# Side-chain replacements in a nanobody designed against a GntR family regulator

Target, a GntR family transcriptional regulator from Actinomycetes (possibly one domain of it): MLFRVDVAAAEPLADQIAAQVRGGIMRGELAAGERLPAARELADVLDVNLHTVLRAYARLRDEDLIELRRGRGAVVRGDADAARLRLAELAREFVREARRQGLGETEMLEIVREARP

Starting nanobody: QVQLQESGGGSVQAGGSLRLSCVASGSTSRIYVMDWYRQAPGKQRELVAGILSDGIASYGDFVKGRFTISRDNAKNTVYLQMDSLKPEDTAVYYCAAEVRISAFSYAEYWGHGTQVTVSS

A model of the two together, with the target as the first chain:
């Protein structure tokens, strides 16, 4: 899997890196047990500070998507749930669109309830 | 909410040492990263060092082994040991913390800063 960053984009670099890993897991491009690049290696390749990559990896670890181990780097967890991750990404997109339309929380929740079969 | 309080700044001669402390209080259980930044007059704020909750540390390039970041989780405190100080290290040093506030979002909190002055 190839990583890239856009230093001109408004989105922080750590967010960009984390989003790419989430996408890779969701699409099946990163399998359980697969090793991500070592944080220092990725930082060198992307020409970003090591701290930026470590921040991204720390978020992914807290989200239970990877294990972050000294000396072994980052590994996609065996219990990483691509289907649950897909639901989370759909929820983010739904909220973004709903807010663009001016909907509040109550209205968003009602839409979700009405979507039930 | 997280509150951060820096201490340990002051004046020192070139070649000297200082130890900065940053105490976190409030909802500290979800702090994942604590960082030190610095800002000299007329310059942009820059990363000095960062440390993850499990102790993994990283440093800005200018540090070159002169500074060491560490943490005491029991005290919710992060330290910056600064050795071999140079006049160019003169700046206000800020503590920052990143906290997960929901399944989807993170918040960043900052201290007030502590002045470090290194005279030649």
């Amino acid at each position: 899997m190839l990583f890239r960053v856009d230093v001109a984009a408004a989105e922080p670099l750590a967010d960009q890196i984390a989003a790419q890993v989430r996408g890779g897991i969701m699409r099946g491009e990163l399998a359980a047990g697969e090793r991500l690049p070592a944080a220092r290696e990725l930082a060198d390749v992307l020409d970003v500070n090591l701290h930026t990559v470590l921040r991204a990896y720390a978020r992914l670890r807290d989200e239970d998507l990877i294990e972050l181990r000294r000396g072994r780097g980052a590994v996609v967890r065996g219990d990483a749930d691509a289907a649950r991750l897909r639901l989370a990404e759909l929820a983010r997109e739904f909220v973004r669109e709903a807010r663009r339309q001016g909907l509040g929380e109550t209205e968003m929740l009602e839409i979700v309830r009405e979507a039930r079969p | 909410q997280v509150q951060l309080q820096e201490s340990g700044g002051g004046s020192v001669q070139a070649g000297g040492s200082l130890r900065l402390s940053c105490v976190a209080s409030g909802s500290t259980s979800r702090i994942y990263v604590m960082d030190w930044y610095r800002q000299a007059p007329g310059k942009q704020r820059e990363l000095v060092a960062g440390i993850l909750s499990d102790g993994i540390a990283s440093y800005g390039d200018f540090v070159k082994g002169r500074f060491t970041i560490s943490r005491d989780n029991a005290k919710n405190t992060v330290y910056l040991q600064m050795d071999s100080l140079k006049p160019e290290d003169t700046a206000v040093y800020y503590c920052a913390a990143e906290v997960r506030i929901s399944a989807f979002s993170y918040a960043e909190y900052w201290g007030h800063g502590t002045q470090v002055t290194v005279s030649s």

The site centres on a helical stretch of the target, where His51, Leu54 and Ala58 lie among the basic Arg55, Arg59 and Arg61 and the acidic Asp62 and Glu63. Leu68 on a strand and the helical residues Ala88 to Arg92 extend it. Residues are numbered sequentially along each chain, without an antibody numbering scheme.

All structures and binding effects here are computational predictions, and none is measured. Each step modifies the best design so far, called the reference, and is compared with it.

## Step 1: R100G and Y106R

In the binder's CDR3, Arg100 forms a salt bridge and a backbone hydrogen bond with target Asp62, while Tyr106 lies against target Arg59 and hydrogen-bonds to Glu63. Our model estimates that R100G with Y106R greatly diminishes binding. The variant has no reliable placement. Glycine cannot keep the salt bridge, and the new arginine may be repelled by target Arg59, but the effects cannot be separated.

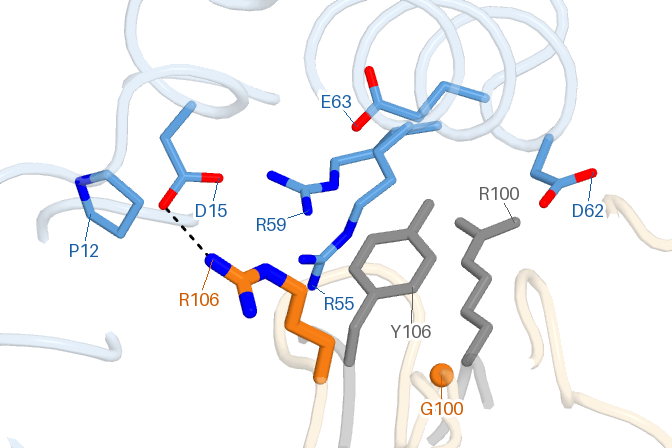
R100G and Y106R near target Arg59, Asp62 and Glu63, with old side chains in gray, new ones in orange and target residues in blue. In every panel, a dashed line is a polar contact in that particular model; some don't hold up in repeat predictions, and the text doesn't count them.

## Step 2: L52E

Leu52, in the binder's CDR2, rests on target Ala58. Against the reference, L52E is predicted to be far worse, and its binding mode is uncertain. Although target arginines are nearby, the direct partner is a methyl group, so the replacement probably buries a charge where a nonpolar side chain is needed.

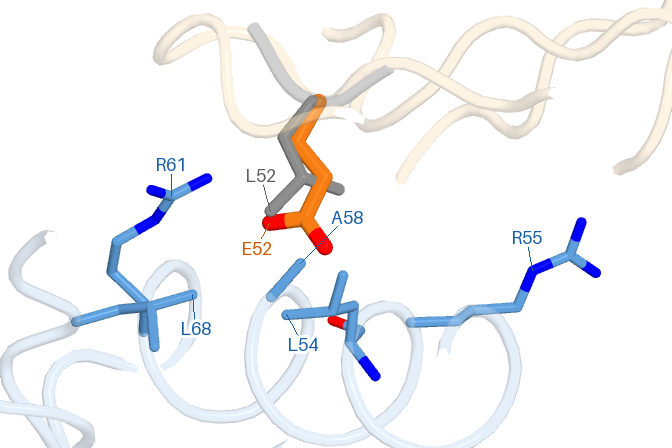
L52E laid onto the earlier pose, with target Leu54, Arg55, Ala58 and Arg61.

## Step 3: D54Q and E98K

Binder Asp54 (CDR2) forms a salt bridge with target Arg61 and a backbone hydrogen bond with Arg70. Binder Glu98 (CDR3) pairs with target Arg55 and Arg59. Given D54Q and E98K, predicted binding drops sharply, and no dependable pose emerges. Neutralising one acid and reversing the other plausibly spoils the match to the target's arginines.

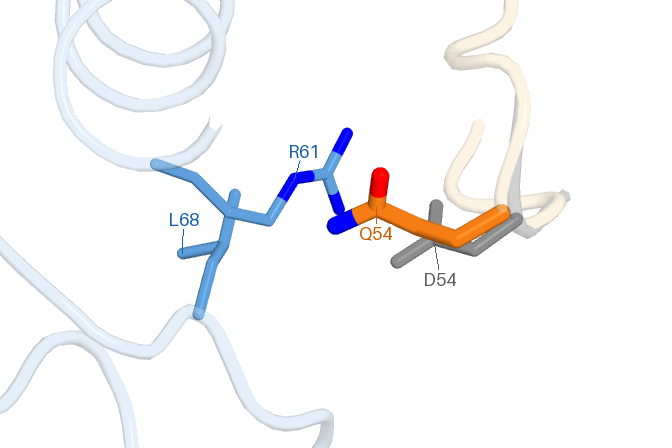
D54Q laid onto the earlier pose, with target Arg61 and Leu68.

## Step 4: V99I

Val99, in the binder's CDR3, makes no lasting contact with the target. On the computed evidence, V99I is probably neutral, and it is not retained. Isoleucine also stays out of the interface, which may explain the tolerance. Elsewhere, binder Tyr32 shifts from target Asp62 to Ala58 and Arg59.

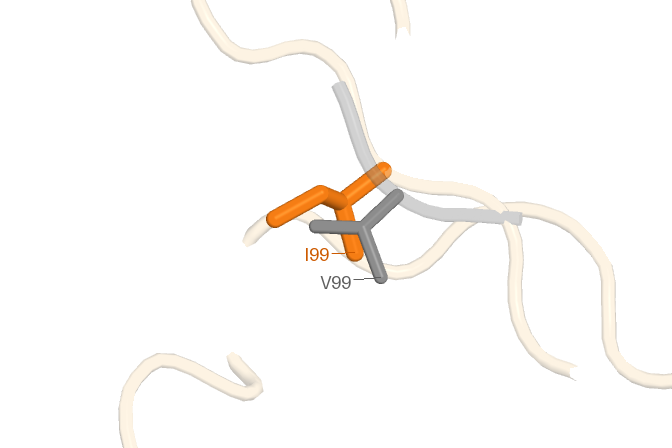
V99I, with no target residue close enough to be drawn.

## Step 5: R100L and E108Y

Binder Arg100 pairs with target Asp62, and binder Glu108, also in CDR3, with target Arg55. The model estimates that R100L with E108Y severely weakens binding. It cannot position the variant with confidence. Neither new side chain is charged, so lost charge pairing is a likely cause, though each replacement's share is unknown.

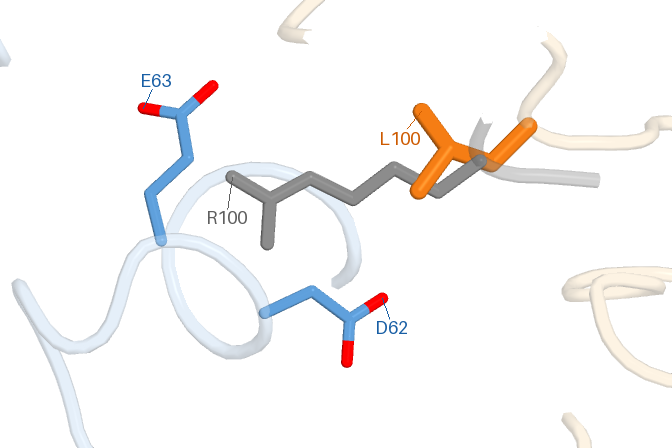
R100L beside target Asp62 and Glu63.

## Step 6: S53D

Ser53, in the binder's CDR2, only grazes target Arg61. Relative to the reference, S53D is predicted to be about equivalent, so the starting design stays in place. Asp53 gains a salt bridge with target Arg61, while binder Tyr32 loses its hydrogen bond to target Asp62. These may offset each other, or another acid may add little where binder Asp54 already engages the arginine.

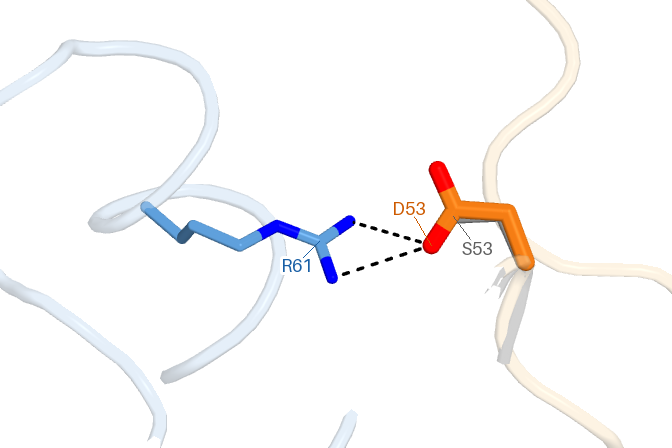
S53D beside target Arg61.

## Step 7: I56T and F104G

Binder Ile56 (CDR2) sits against target Leu54, Leu68 and Arg70, and binder Phe104 (CDR3) against target Ala88 and Arg92. With I56T and F104G, expected binding falls steeply, and the complex has no well-defined arrangement. Both replacements remove hydrophobic surface, and either could be responsible.

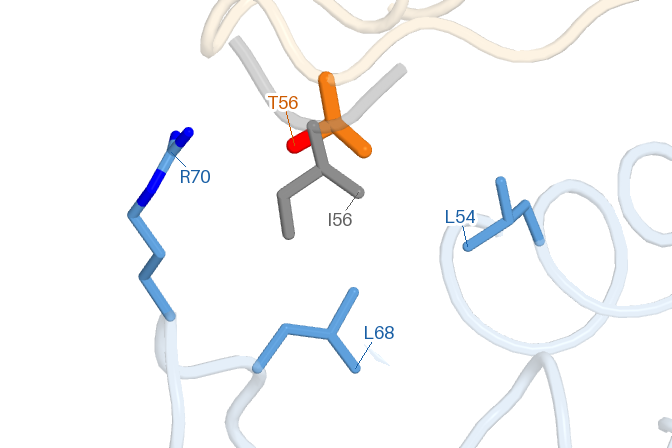
I56T with target Leu54, Leu68 and Arg70.

## Step 8: D35S and A103S

Binder Asp35 (CDR1) touches and hydrogen-bonds to target His51 and forms a salt bridge with Arg55. Binder Ala103 (CDR3) merely brushes target Arg92. The variant with D35S and A103S is predicted to be a better binder and becomes the reference.

Ser35 keeps the hydrogen bond to target His51, and Ser103 remains marginal. Binder residues 35 and 108 both lose their salt bridges to target Arg55. Binder Tyr32 moves from target Asp62 to Ala58 and Arg59, as it does without benefit in step 4. A neutral serine may be cheaper to bury than aspartate, but the contacts do not explain the gain, and neither replacement is tested alone.

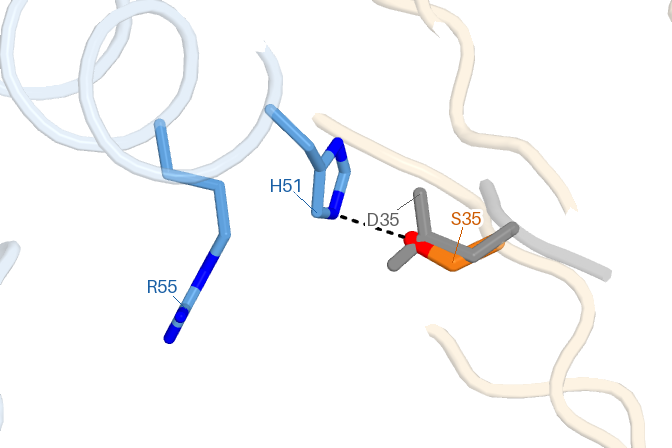
D35S with target His51 and Arg55.

## Step 9: Y59S and R100K

Binder Tyr59 (CDR2) lightly touches target Asn49, while binder Arg100 holds target Asp62 and now also contacts Glu63. Our model estimates that Y59S with R100K greatly diminishes binding. No trustworthy pose results. Lysine keeps the charge but may not reproduce arginine's hydrogen bonds, and losing the tyrosine could also unsettle the nanobody itself.

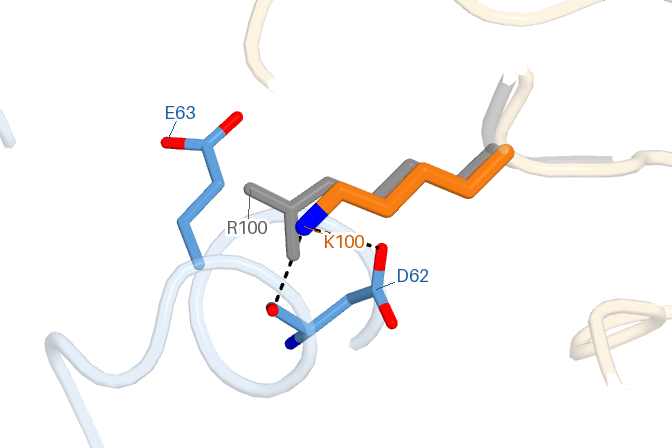
R100K beside target Asp62 and Glu63.

## Step 10: I56L and A57W

In the binder's CDR2, Ile56 now contacts target Leu54 and Arg70, and Ala57 skims Leu54. Compared with the reference, I56L with A57W is predicted to be worse. The pose shifts, with Trp57 reaching target Leu68 and Leu56 losing steady contact. Despite some new contacts, the binder gives up those from Ser35, Leu52 and Ser58 to target His51, Ala58 and Leu50, respectively. The reshaped loop seems to displace the nanobody from a better fit.

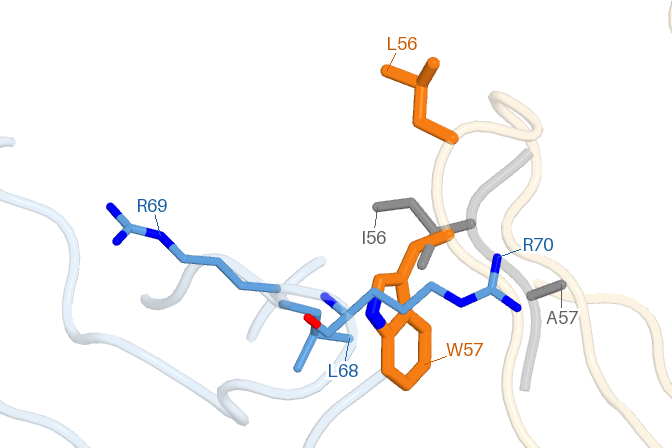
I56L and A57W with target Leu68, Arg69 and Arg70, the old binder laid onto the new pose.

## Step 11: Y32E and I56Y

Binder Tyr32 (CDR1) lies on target Ala58 and Arg59 and hydrogen-bonds to the latter, while binder Ile56 meets target Leu54 and Arg70. Given Y32E and I56Y, predicted binding drops markedly. In a shifted pose, Glu32 pairs with target Arg61 but sits near the like-charged Asp62. Tyr56 spreads across target Ala39, Leu54, Tyr57, Leu68 and Gly73, and binder Glu98 loses its salt bridge to target Arg59. Repulsion and displacement may together outweigh the added contacts.

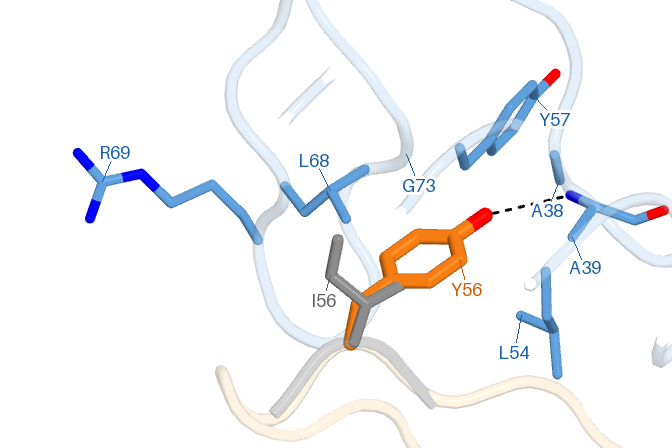
I56Y with target Ala39, Leu54, Tyr57 and Leu68, the old binder laid onto the new pose.

## Step 12: Y32L

Binder Tyr32, which contacts target Ala58 and hydrogen-bonds to Arg59, is here replaced alone. The calculation marks Y32L as a probable improvement in binding, and it is carried into the reference. Leu32 gives up the hydrogen bond but touches target Ala58, Arg59 and Asp62 together. A compact aliphatic side chain appears to fit this helical surface better than a ring.

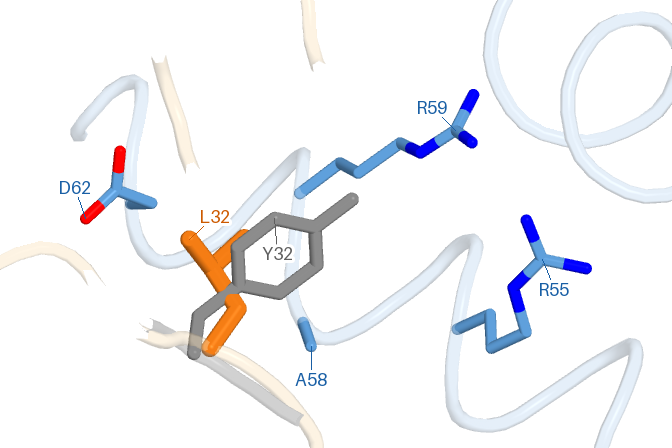
Y32L with target Arg55, Ala58, Arg59 and Asp62.

## Step 13: E98S and F104R

Binder Glu98 bridges target Arg55 and Arg59, and binder Phe104 covers target Ala88, Ala91 and Arg92. The model estimates that E98S with F104R strongly reduces binding. Ser98 hardly reaches either arginine. Arg104 pairs with target Glu89 but comes close to the positive Arg22 and Arg92, and binder Arg100 loses its backbone hydrogen bond to target Asp62. Binder Glu108 regains its salt bridge to target Arg55, apparently too little to offset the lost pairing and new repulsion.

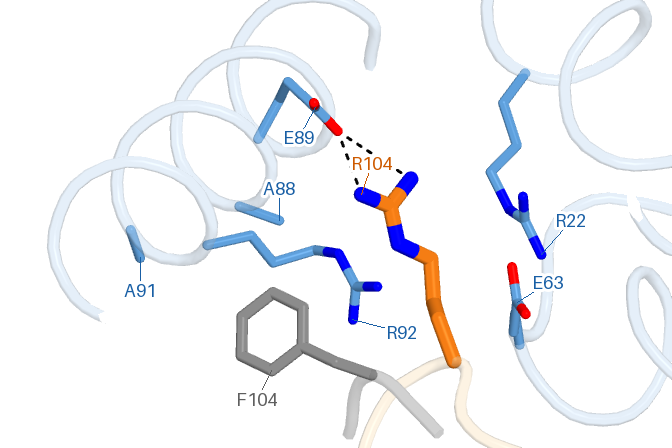
F104R with target Arg22, Ala88, Glu89, Ala91 and Arg92.

## Step 14: L32F

Binder Leu32 spans target Ala58, Arg59 and Asp62. Set against the reference, L32F is predicted to be worse. Phe32 keeps target Ala58 and Arg59 but misses Asp62, as Tyr32 does just before step 12. Since both aromatic residues trail leucine, shape probably matters more here than the tyrosine hydroxyl.

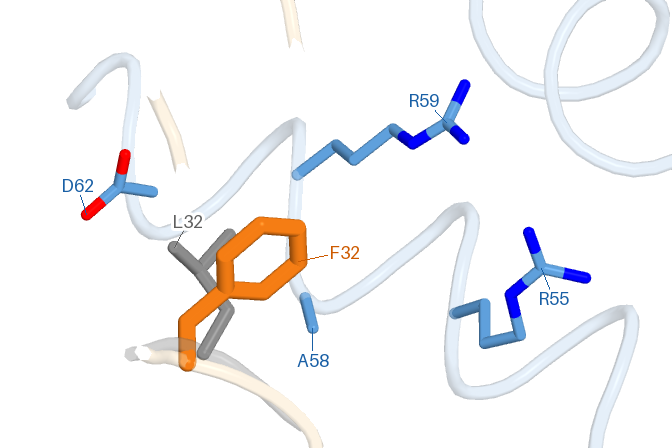
L32F with target Arg55, Ala58, Arg59 and Asp62.

## Step 15: R100Y

Binder Arg100 makes its salt bridge and backbone hydrogen bond with target Asp62 and leans on Glu63. With R100Y alone, expected binding declines. Tyr100 has only glancing contact with target Asp62, and binder Leu32 slips off target Ala58. This isolated replacement suggests that arginine's interactions matter, consistent with the paired replacements of steps 1, 5 and 9.

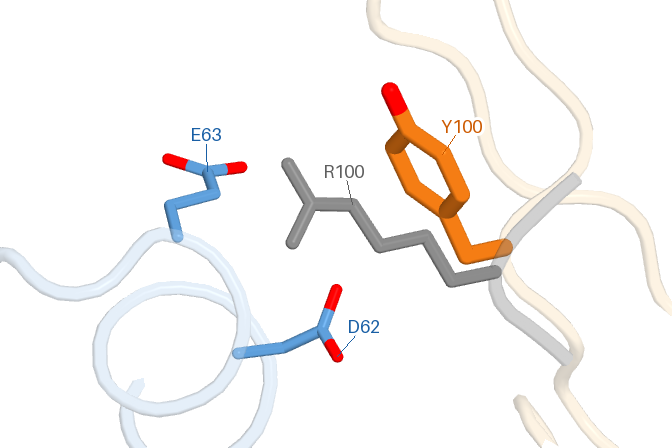
R100Y beside target Asp62 and Glu63.

## Step 16: S35H and S58Y

Binder Ser35 hydrogen-bonds to target His51, and binder Ser58 (CDR2) nestles against target Leu50 and His51. The variant with S35H and S58Y is predicted to be a far worse binder. His35 contacts target Arg55 instead, and Tyr58 moves to target Leu54, which binder Ile56 no longer touches. Binder Arg100 and Tyr106 also lose some contact. The space around target His51 may be too tight for one or both rings.

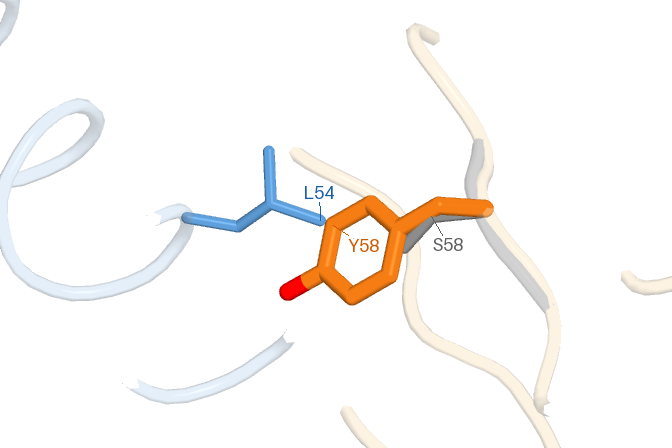
S58Y with target Leu54, the old binder laid onto the new pose.

## The resulting design

The best design overall is the reference from step 12, carrying Y32L, D35S and A103S. It is predicted to bind far better than the starting nanobody, with moderate confidence in the modelled interface.

Final sequence: QVQLQESGGGSVQAGGSLRLSCVASGSTSRILVMSWYRQAPGKQRELVAGILSDGIASYGDFVKGRFTISRDNAKNTVYLQMDSLKPEDTAVYYCAAEVRISSFSYAEYWGHGTQVTVSS

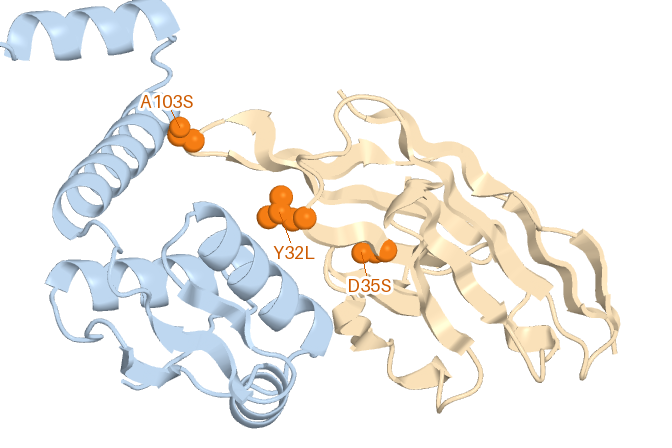
The final complex, with the target in pale blue, the binder in pale orange and side chains that differ from the start as orange spheres.

## What the predictions favor for this target

The predictions favor aliphatic side chains over target Ala58, with leucine at binder positions 32 and 52, and arginine at binder position 100 facing target Asp62. These preferences rest on single replacements and are the best supported.

The other preferences are inferred from paired replacements and modelled contacts. Binder acids at 54 and 98 meet target Arg61 and the Arg55–Arg59 pair, respectively. Small polar residues at binder 35 and 58 suit the surroundings of target His51. Binder Ile56 covers target Leu54 and Leu68, binder Phe104 covers target Ala88, Ala91 and Arg92, and binder Tyr106 links target Arg59 and Glu63.

On the binder, the predictions argue against an acid at 52, rings at 32, bulk at 35 and 56 to 58, and positive charges facing the target's arginines. An added salt bridge does not by itself improve predicted binding, and both gains come with the loss of a polar contact, so fit appears to count for more than extra interactions.